# Side-chain substitutions in a nanobody against a nitrite reductase small subunit

The surface covered by the binder is made mostly of loops, where prolines and small hydrophobic residues lie beside a tyrosine and several glutamates. It belongs to the small subunit of an NAD(P)H-binding nitrite reductase from Actinomycetes, and the binder is a 124-residue nanobody. All structures and binding effects described here are model predictions, and experiments might show otherwise.

Target sequence: MTTSTPPIPTTPTQAGPDIEPAWTAVCRYEELAPERGVAALVGGTQVALFRAYDGRLYAIGNQDPFTGAWVLSRGIVGTRGPRPTVASPLHKQVFDLGTGECLDEEGVAVPVYEIRERAGTVEVKVA

Starting nanobody: QVQLVESGGGLVQAGGSLTLSCVASGRTSSIKTMGWFRQAPGKEREFVAAIMSSGGTTNYADSVKGRFTISRDDAKNTVYLQMNSLKPEETAVYYCAAYSIFLIRLKAERADYWGQGTQVTVSS

Co-folded model of the target and the binder:
């Protein structure tokens, strides 16, 4: 079986520096429902993704630190003042989507990951 | 079941720089947050910096912001503290701490593991 190639041959890629950031495409921007979370597995890390009402993107760890359950993507999106938030569906602790901080217990937080939209594609960097 | 070993301490002139390392060994997959504390003679142990094991989240004491940088190398299970523009009042034993939960503000009494500490002395 021969491998089909496009009209332009694929150029061999030299190995680059191993310190370059690794952005992972996870979905199309238009596939994200506003005010709803989506779970994605990015490089072995389970990430909760959110498209806020104003179109901004957020990515946090999906694990609820109080229960250990992987559920934050199913939380209730909201705001507390100017802060975009998600409330855990299990115990209702509220997390700031931008900083990862728990607003209900000082010092507790979830990881925050870089997220961007490039040409309609949502990309996340966990490393 | 986790051991933490600090290194990189020493004598440095005011305005100088120093890099501390903390190597974790044992069951390191349980570690969610690592950080640095310091204790000057006659004073209580105080928070310096924290880094989560996932994502890019860091936090610093106000007194060191802009001068100290915490970073990690996951392949080596090592956390670093780059200390620039050191002041004599930063003379202390610096301790590495590890936590089994993700935290942005660290409290010494919550730490699951401690290193033995490394002395930093900043002279005039």
């Amino acid at each position: 079986m021969t491998t089909s190639t496009p009209p332009i041959p694929t150029t061999p890629t030299q190995a680059g520096p191993d310190i370059e950031p690794a952005w992972t495409a996870v979905c199309r921007y238009e596939e994200l429902a506003p005010e709803r979370g989506v779970a994605a597995l990015v490089g072995g890390t389970q990430v909760a993704l959110f498209r806020a009402y104003d179109g901004r993107l957020y990515a946090i760890g999906n694990q609820d630190p109080f229960t250990g359950a992987w559920v934050l993507s199913r939380g209730i999106v909201g705001t507390r003042g100017p802060r975009p938030t998600v409330a855990s569906p299990l115990h209702k602790q509220v997390f700031d989507l931008g900083t990862g901080e728990c607003l209900d217990e000082e010092g507790v937080a979830v990881p925050v990951y870089e997220i961007r939209e490039r040409a309609g594609t949502v990309e996340v960097k966990v490393a | 079941q986790v051991q933490l070993v600090e290194s990189g301490g020493g004598l440095v002139q005011a305005g100088g720089s120093l890099t501390l390392s903390c190597v974790a060994s044992g069951r390191t997959s349980s570690i969610k947050t690592m950080g640095w504390f310091r204790q000057a003679p006659g004073k209580e142990r105080e928070f310096v910096a924290a880094i989560m094991s996932s994502g890019g989240t860091t936090n610093y004491a106000d007194s060191v912001k802009g001068r100290f940088t915490i970073s990690r190398d996951d392949a080596k299970n090592t956390v670093y503290l780059q200390m620039n523009s050191l002041k004599p009042e930063e003379t202390a034993v610096y301790y590495c701490a590890a936590y089994s939960i993700f935290l942005i503000r660290l409290k010494a009494e919550r730490a699951d593991y401690w290193g033995q500490g490394t002395q930093v002395t900043v002279s005039s």

Residues are numbered sequentially along each chain, without an antibody numbering scheme. In the binder's CDR2, M52 rests on target A109, V110 and P111, and S54 meets P111 and Y113. In CDR3, residues 101 to 105 lie against target P65, P111 and the neighboring loop, while R110 forms a salt bridge with target E105. Each trial is made from, and compared with, the best design so far, called the working design.

## Trial 1: F102W and K107R

F102W with K107R likely leaves complex formation about as favorable as before. The larger indole packs on target P111, as the phenyl ring did, and neither basic residue at binder position 107 holds a steady contact. Binder S54 gains packing on Y113, but the I101 contact with target P65 and the R110 salt bridge disappear. Neither substitution is kept.

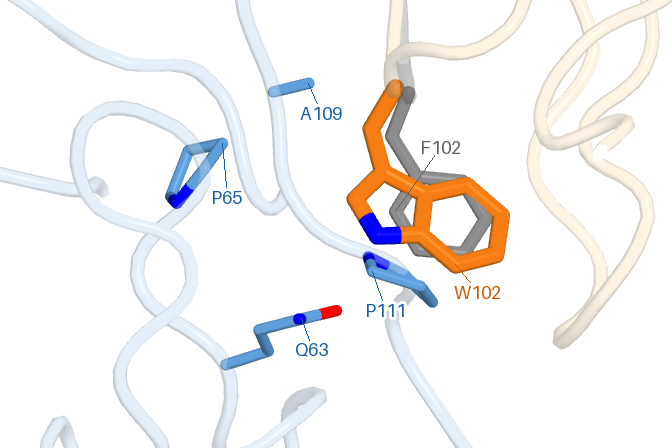
F102W near target P65, A109 and P111, with the old binder laid onto the new pose, the old side chain gray, the new one orange and target residues blue. Each close-up shows one of several predicted models, with close polar atoms joined by dashes; the description keeps to bonds found in a majority of the models.

## Trial 2: T57V and R105Y

With T57V and R105Y, the binder appears in the model to bind much less tightly. No reliable pose emerges. Binder T57 only grazes target V112, whereas R105 packs on E106 and G107 and pairs with the E106 carboxylate. Tyrosine removes that charge and adds a rigid ring, though its effect cannot be separated from the valine's.

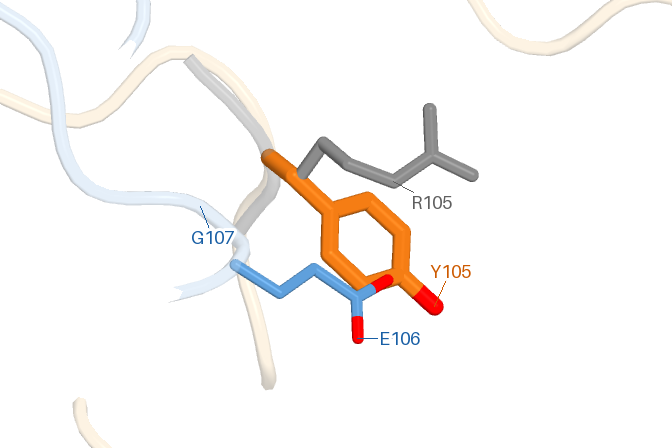
R105Y laid onto the earlier pose, beside target E106 and G107.

## Trial 3: S54D, F102Y and L103M

Once S54D, F102Y and L103M are introduced, the nanobody is predicted to become a far weaker binder. Its placement is uncertain. Aspartate puts a charge where serine hydrogen-bonds to target Y113, tyrosine adds a hydroxyl to the ring on P111, and methionine replaces the branched side chain on V108. Any of these could contribute.

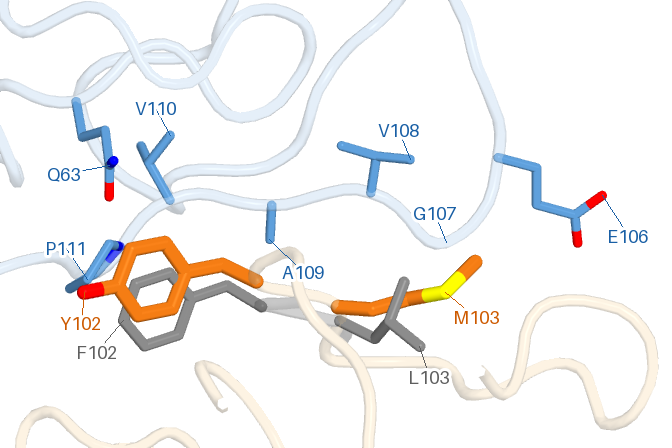
F102Y and L103M beside the target stretch from E106 to P111.

## Trial 4: I101L and F102L

After I101L and F102L, the predicted affinity is much lower. The model cannot dock the variant convincingly. The original residues cover target P65 and P111, respectively, and both replacements remain hydrophobic, which suggests that shape matters too. Leucine lacks the flat aromatic face that often suits a proline ring.

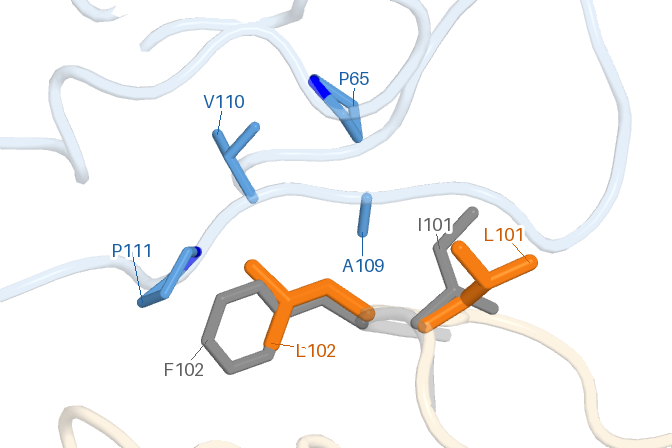
I101L and F102L laid onto the earlier pose, near target P65 and P111.

## Trial 5: I101T, L103S and R105W

Swap in I101T, L103S and R105W, and the binder ends up far weaker in the prediction. No dependable complex forms. Small polar residues replace the hydrophobic ones on target P65 and V108, and a bulky indole replaces the arginine paired with E106. Lost nonpolar packing is a plausible cause, but not an isolated one.

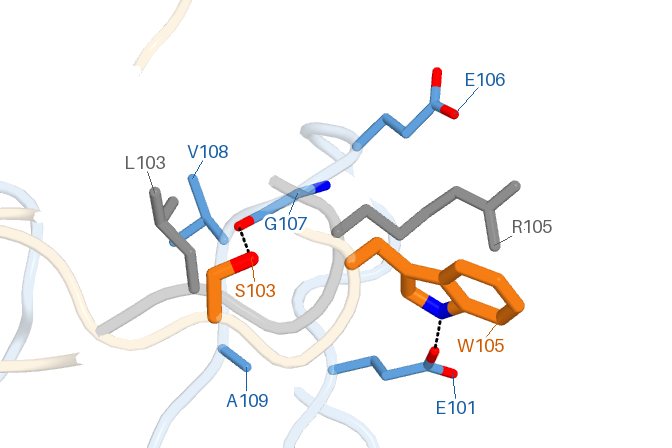
L103S and R105W near target E106, G107 and V108.

## Trial 6: I101Q and F102L

I101Q with F102L likely disfavors complex formation strongly. Again the pose is unresolved. Glutamine brings a polar amide to the position facing target P65, and the ring on P111 is gone. F102L is shared with trial 4, making it a suspect, although it is never tested alone.

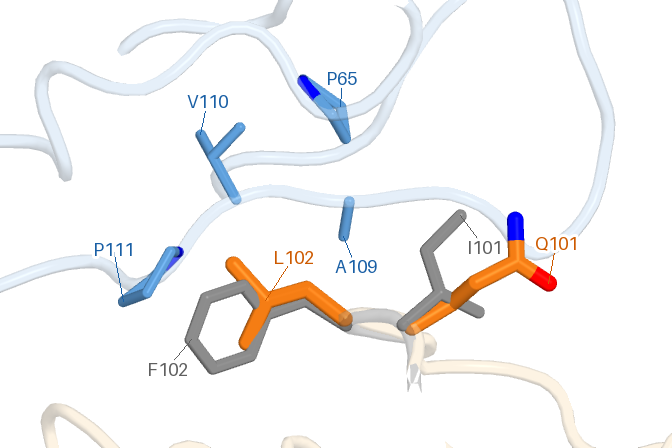
I101Q and F102L laid onto the earlier pose, with target P65 and P111.

## Trial 7: F102V and R110L

With F102V and R110L, the modelled binder appears to hold the target far less tightly. It finds no trustworthy position. Valine offers target P111 much less surface than phenylalanine, and leucine cannot pair with target E105. Since that salt bridge vanishes harmlessly in trial 1, the missing ring seems the likelier cause.

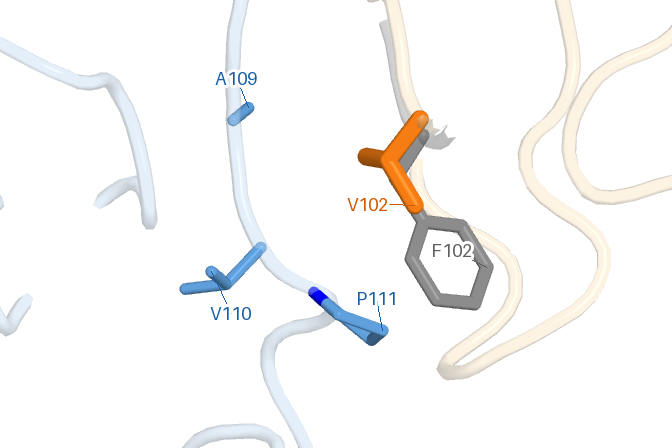
F102V laid onto the earlier pose, beside target A109, V110 and P111.

## Trial 8: G55V and R110N

Once G55V and R110N are introduced, the nanobody becomes a much weaker binder by computation. Its docking is unclear. Asparagine removes the charge facing target E105. Binder G55, in CDR2, brushes target V112, Y113 and V126, so a side chain here may crowd the surface or strain a backbone shape that glycine adopts easily.

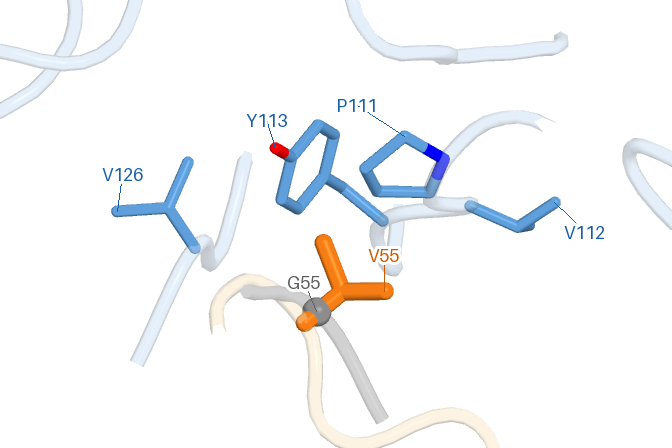
G55V laid onto the earlier pose, near target V112, Y113 and V126.

## Trial 9: T57D and R110G

After T57D and R110G, the computed affinity is far lower. The model settles on no clear arrangement. Aspartate sits at a position that skims target V112, and glycine removes the partner of target E105 while loosening CDR3. Both make the binder more negative, which may be unwelcome near the target's glutamates. The starting nanobody remains the working design.

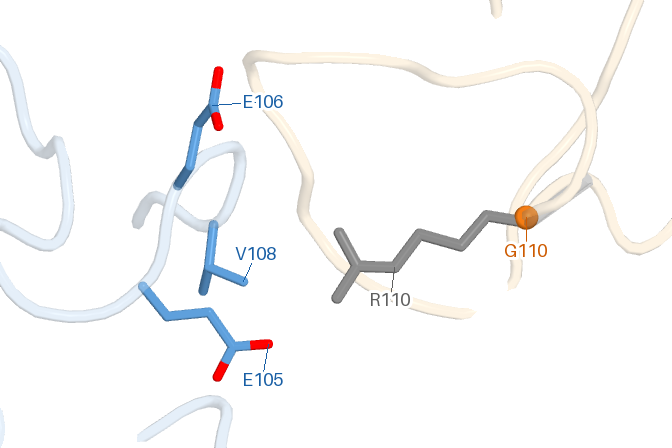
R110G laid onto the earlier pose, near target E105, E106 and V108.

## Trial 10: I101F, F102W and L103F

Swap in I101F, F102W and L103F, and the binder ends up stronger in the prediction. Binder F101 keeps target P65 and also reaches V108. W102 spans P65 and P111 and forms a backbone hydrogen bond with A109, while F103 retains the packing on V108. In CDR2, G56 gains a backbone hydrogen bond with target V112. Binder I104 stops packing on G107, and the R110 salt bridge is lost.

Broad aromatic faces plausibly cover this proline and valine surface more fully. F102W brings no gain in trial 1, so the benefit may depend on its new neighbors. All three substitutions enter the working design.

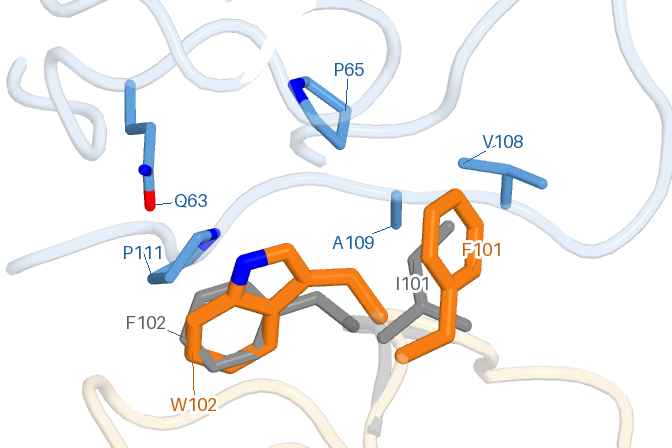
I101F and F102W with target P65, V108, A109 and P111.

## Trial 11: S54T, G55A and G56A

The combination of S54T, G55A and G56A likely disfavors complex formation by a wide margin. Binder A55 now packs on target P111 and Y113, but T54 only brushes them and lacks serine's hydrogen bond to Y113. A56 loses the backbone bond to V112. Three added methyl groups seem to spoil the close fit of CDR2, trading hydrogen bonds for a little packing.

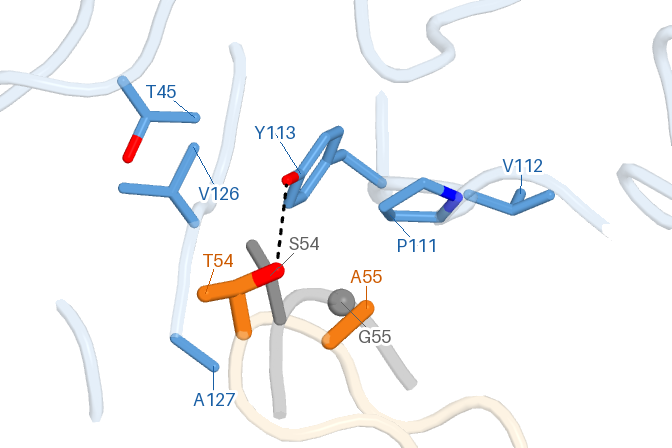
S54T and G55A beside target P111, V112 and Y113.

## Trial 12: G55W, W102Y and I104T

With G55W, W102Y and I104T, the binder appears to bind much less tightly in the model. No credible pose is found. Tryptophan adds great bulk beside target V112 and Y113, tyrosine shrinks the ring spanning the two prolines, and threonine makes the contact with A109 more polar. Crowding at binder position 55 would agree with trials 8 and 11.

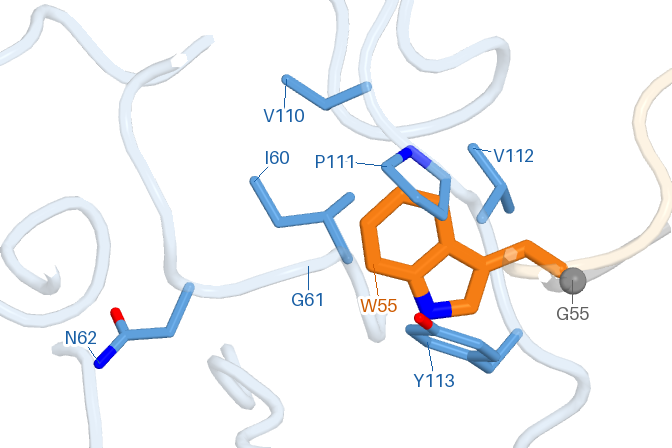
G55W laid onto the earlier pose, near target P111, V112 and Y113.

## Trial 13: S54N and F103M

Once S54N and F103M are introduced, the nanobody is expected to become a far weaker binder. Its orientation is undetermined. Asparagine can hydrogen-bond, but may be too long for serine's place against target P111 and Y113. Methionine also replaces the rigid ring on V108 with a flexible chain.

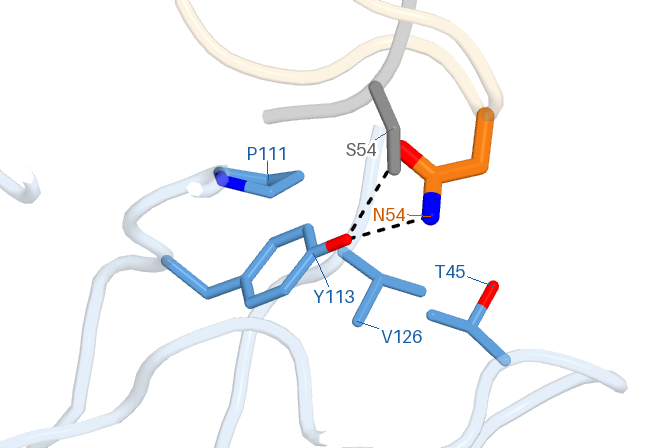
S54N near target T45, P111 and Y113.

## Trial 14: M52L and R105T

After M52L and R105T, the predicted affinity is higher. Binder L52 packs on target A109 and P111, where methionine covers A109 and V110. T105 gives up the contacts with E106, salt bridge included, but keeps its packing on G107 and adds a backbone hydrogen bond to it. Binder I104 regains packing on G107 too.

A compact threonine may let CDR3 lie closer to the target backbone, although leucine could equally supply the gain. The salt bridge is evidently dispensable in this combination. Both substitutions join the working design.

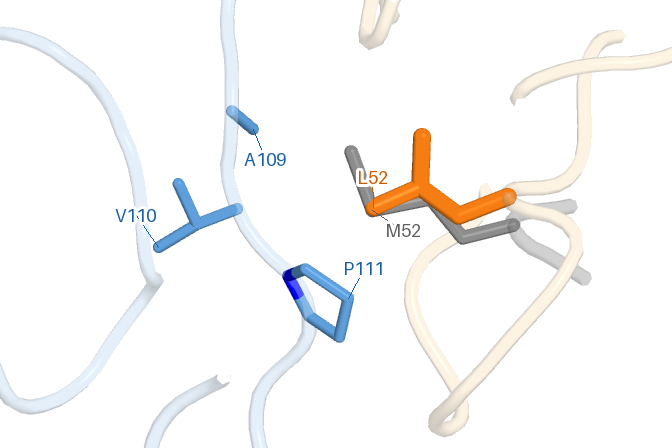
M52L beside target A109, V110 and P111.

## Trial 15: K32T and W102L

Swap in K32T and W102L, and the binder ends up much weaker in the calculation. The pose can no longer be trusted. Binder K32, in CDR1, makes only a glancing contact with target Q63, whereas W102 bridges P65 and P111. Losing the indole is the likelier cause, consistent with the earlier leucine variants.

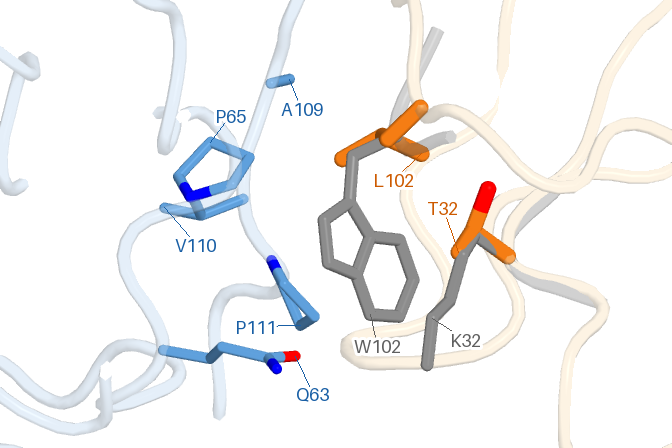
K32T and W102L laid onto the earlier pose, near target Q63, P65 and P111.

## Trial 16: S54A and F103L

S54A with F103L likely disfavors complex formation. Alanine still packs on target P111 and Y113 but has no hydroxyl for the hydrogen bond, and leucine merely grazes G107 and V108. The pose shifts, and binder I104 and T105 both lose their packing on G107. The hydroxyl, the ring or both may help keep the loops in place.

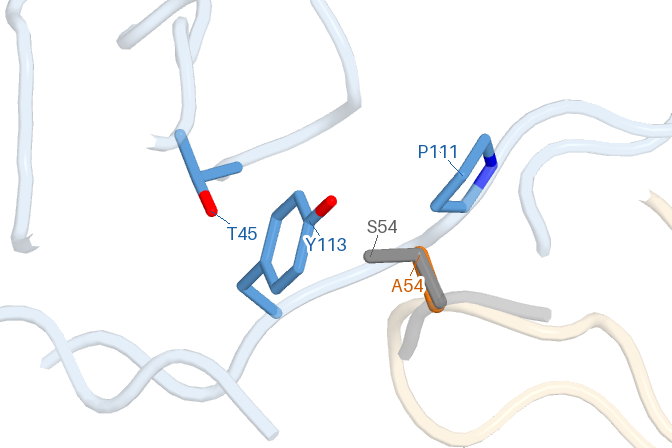
S54A with target T45, P111 and Y113.

## Trial 17: S54I and W102N

With S54I and W102N, the binder appears far less tightly bound in the prediction. The model offers no firm placement. Isoleucine replaces the hydroxyl at target Y113 with branched bulk, while asparagine puts a small polar group between P65 and P111. Both sides of the contact with P111 thus change character.

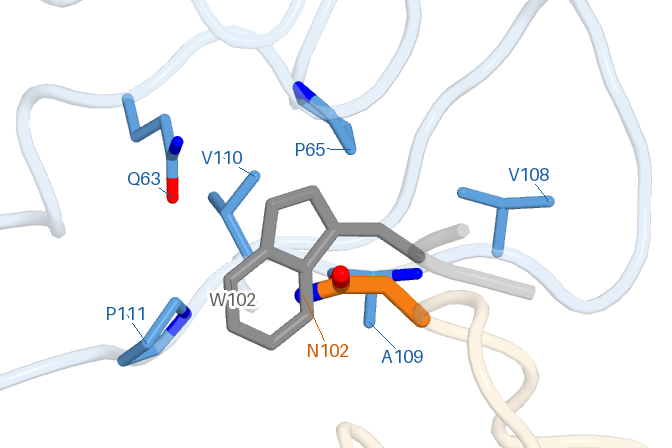
W102N near target P65, A109 and P111.

## What the target wants from a binder

The best design comes from trial 14 and carries M52L, I101F, F102W, L103F and R105T. It is predicted to bind far better than the starting nanobody, with moderate confidence in its interface.

Final nanobody: QVQLVESGGGLVQAGGSLTLSCVASGRTSSIKTMGWFRQAPGKEREFVAAILSSGGTTNYADSVKGRFTISRDDAKNTVYLQMNSLKPEETAVYYCAAYSFWFITLKAERADYWGQGTQVTVSS

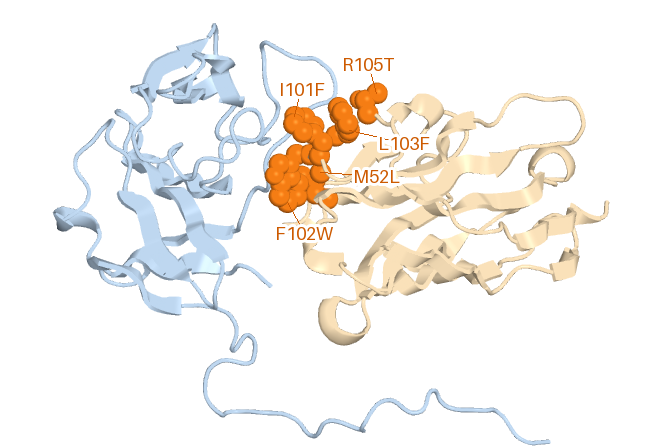
The final complex, with the target pale blue, the binder pale orange and side chains that differ from the start as orange spheres.

The predictions favor an aromatic CDR3 over the target's nonpolar loops: F101 on P65, F66 and V108, W102 across P65 and P111, and F103 on V108. Backbone hydrogen bonds secure this segment, from binder W102 to target A109 and from I104 and T105 to G107. In CDR2, they favor leucine at 52 against target A109 and P111, serine at 54 for its hydrogen bond to Y113, and glycines at 55 and 56.

Because substitutions are always combined, individual preferences remain inferences. The predictions argue against replacing binder S54, adding bulk at 55, or placing aliphatic or polar residues, tyrosine included, at 102. The final design does without the original salt bridges, yet every variant replacing binder R110 fares poorly, so that arginine is best retained. Above all, the predictions favor close nonpolar packing supported by backbone hydrogen bonds.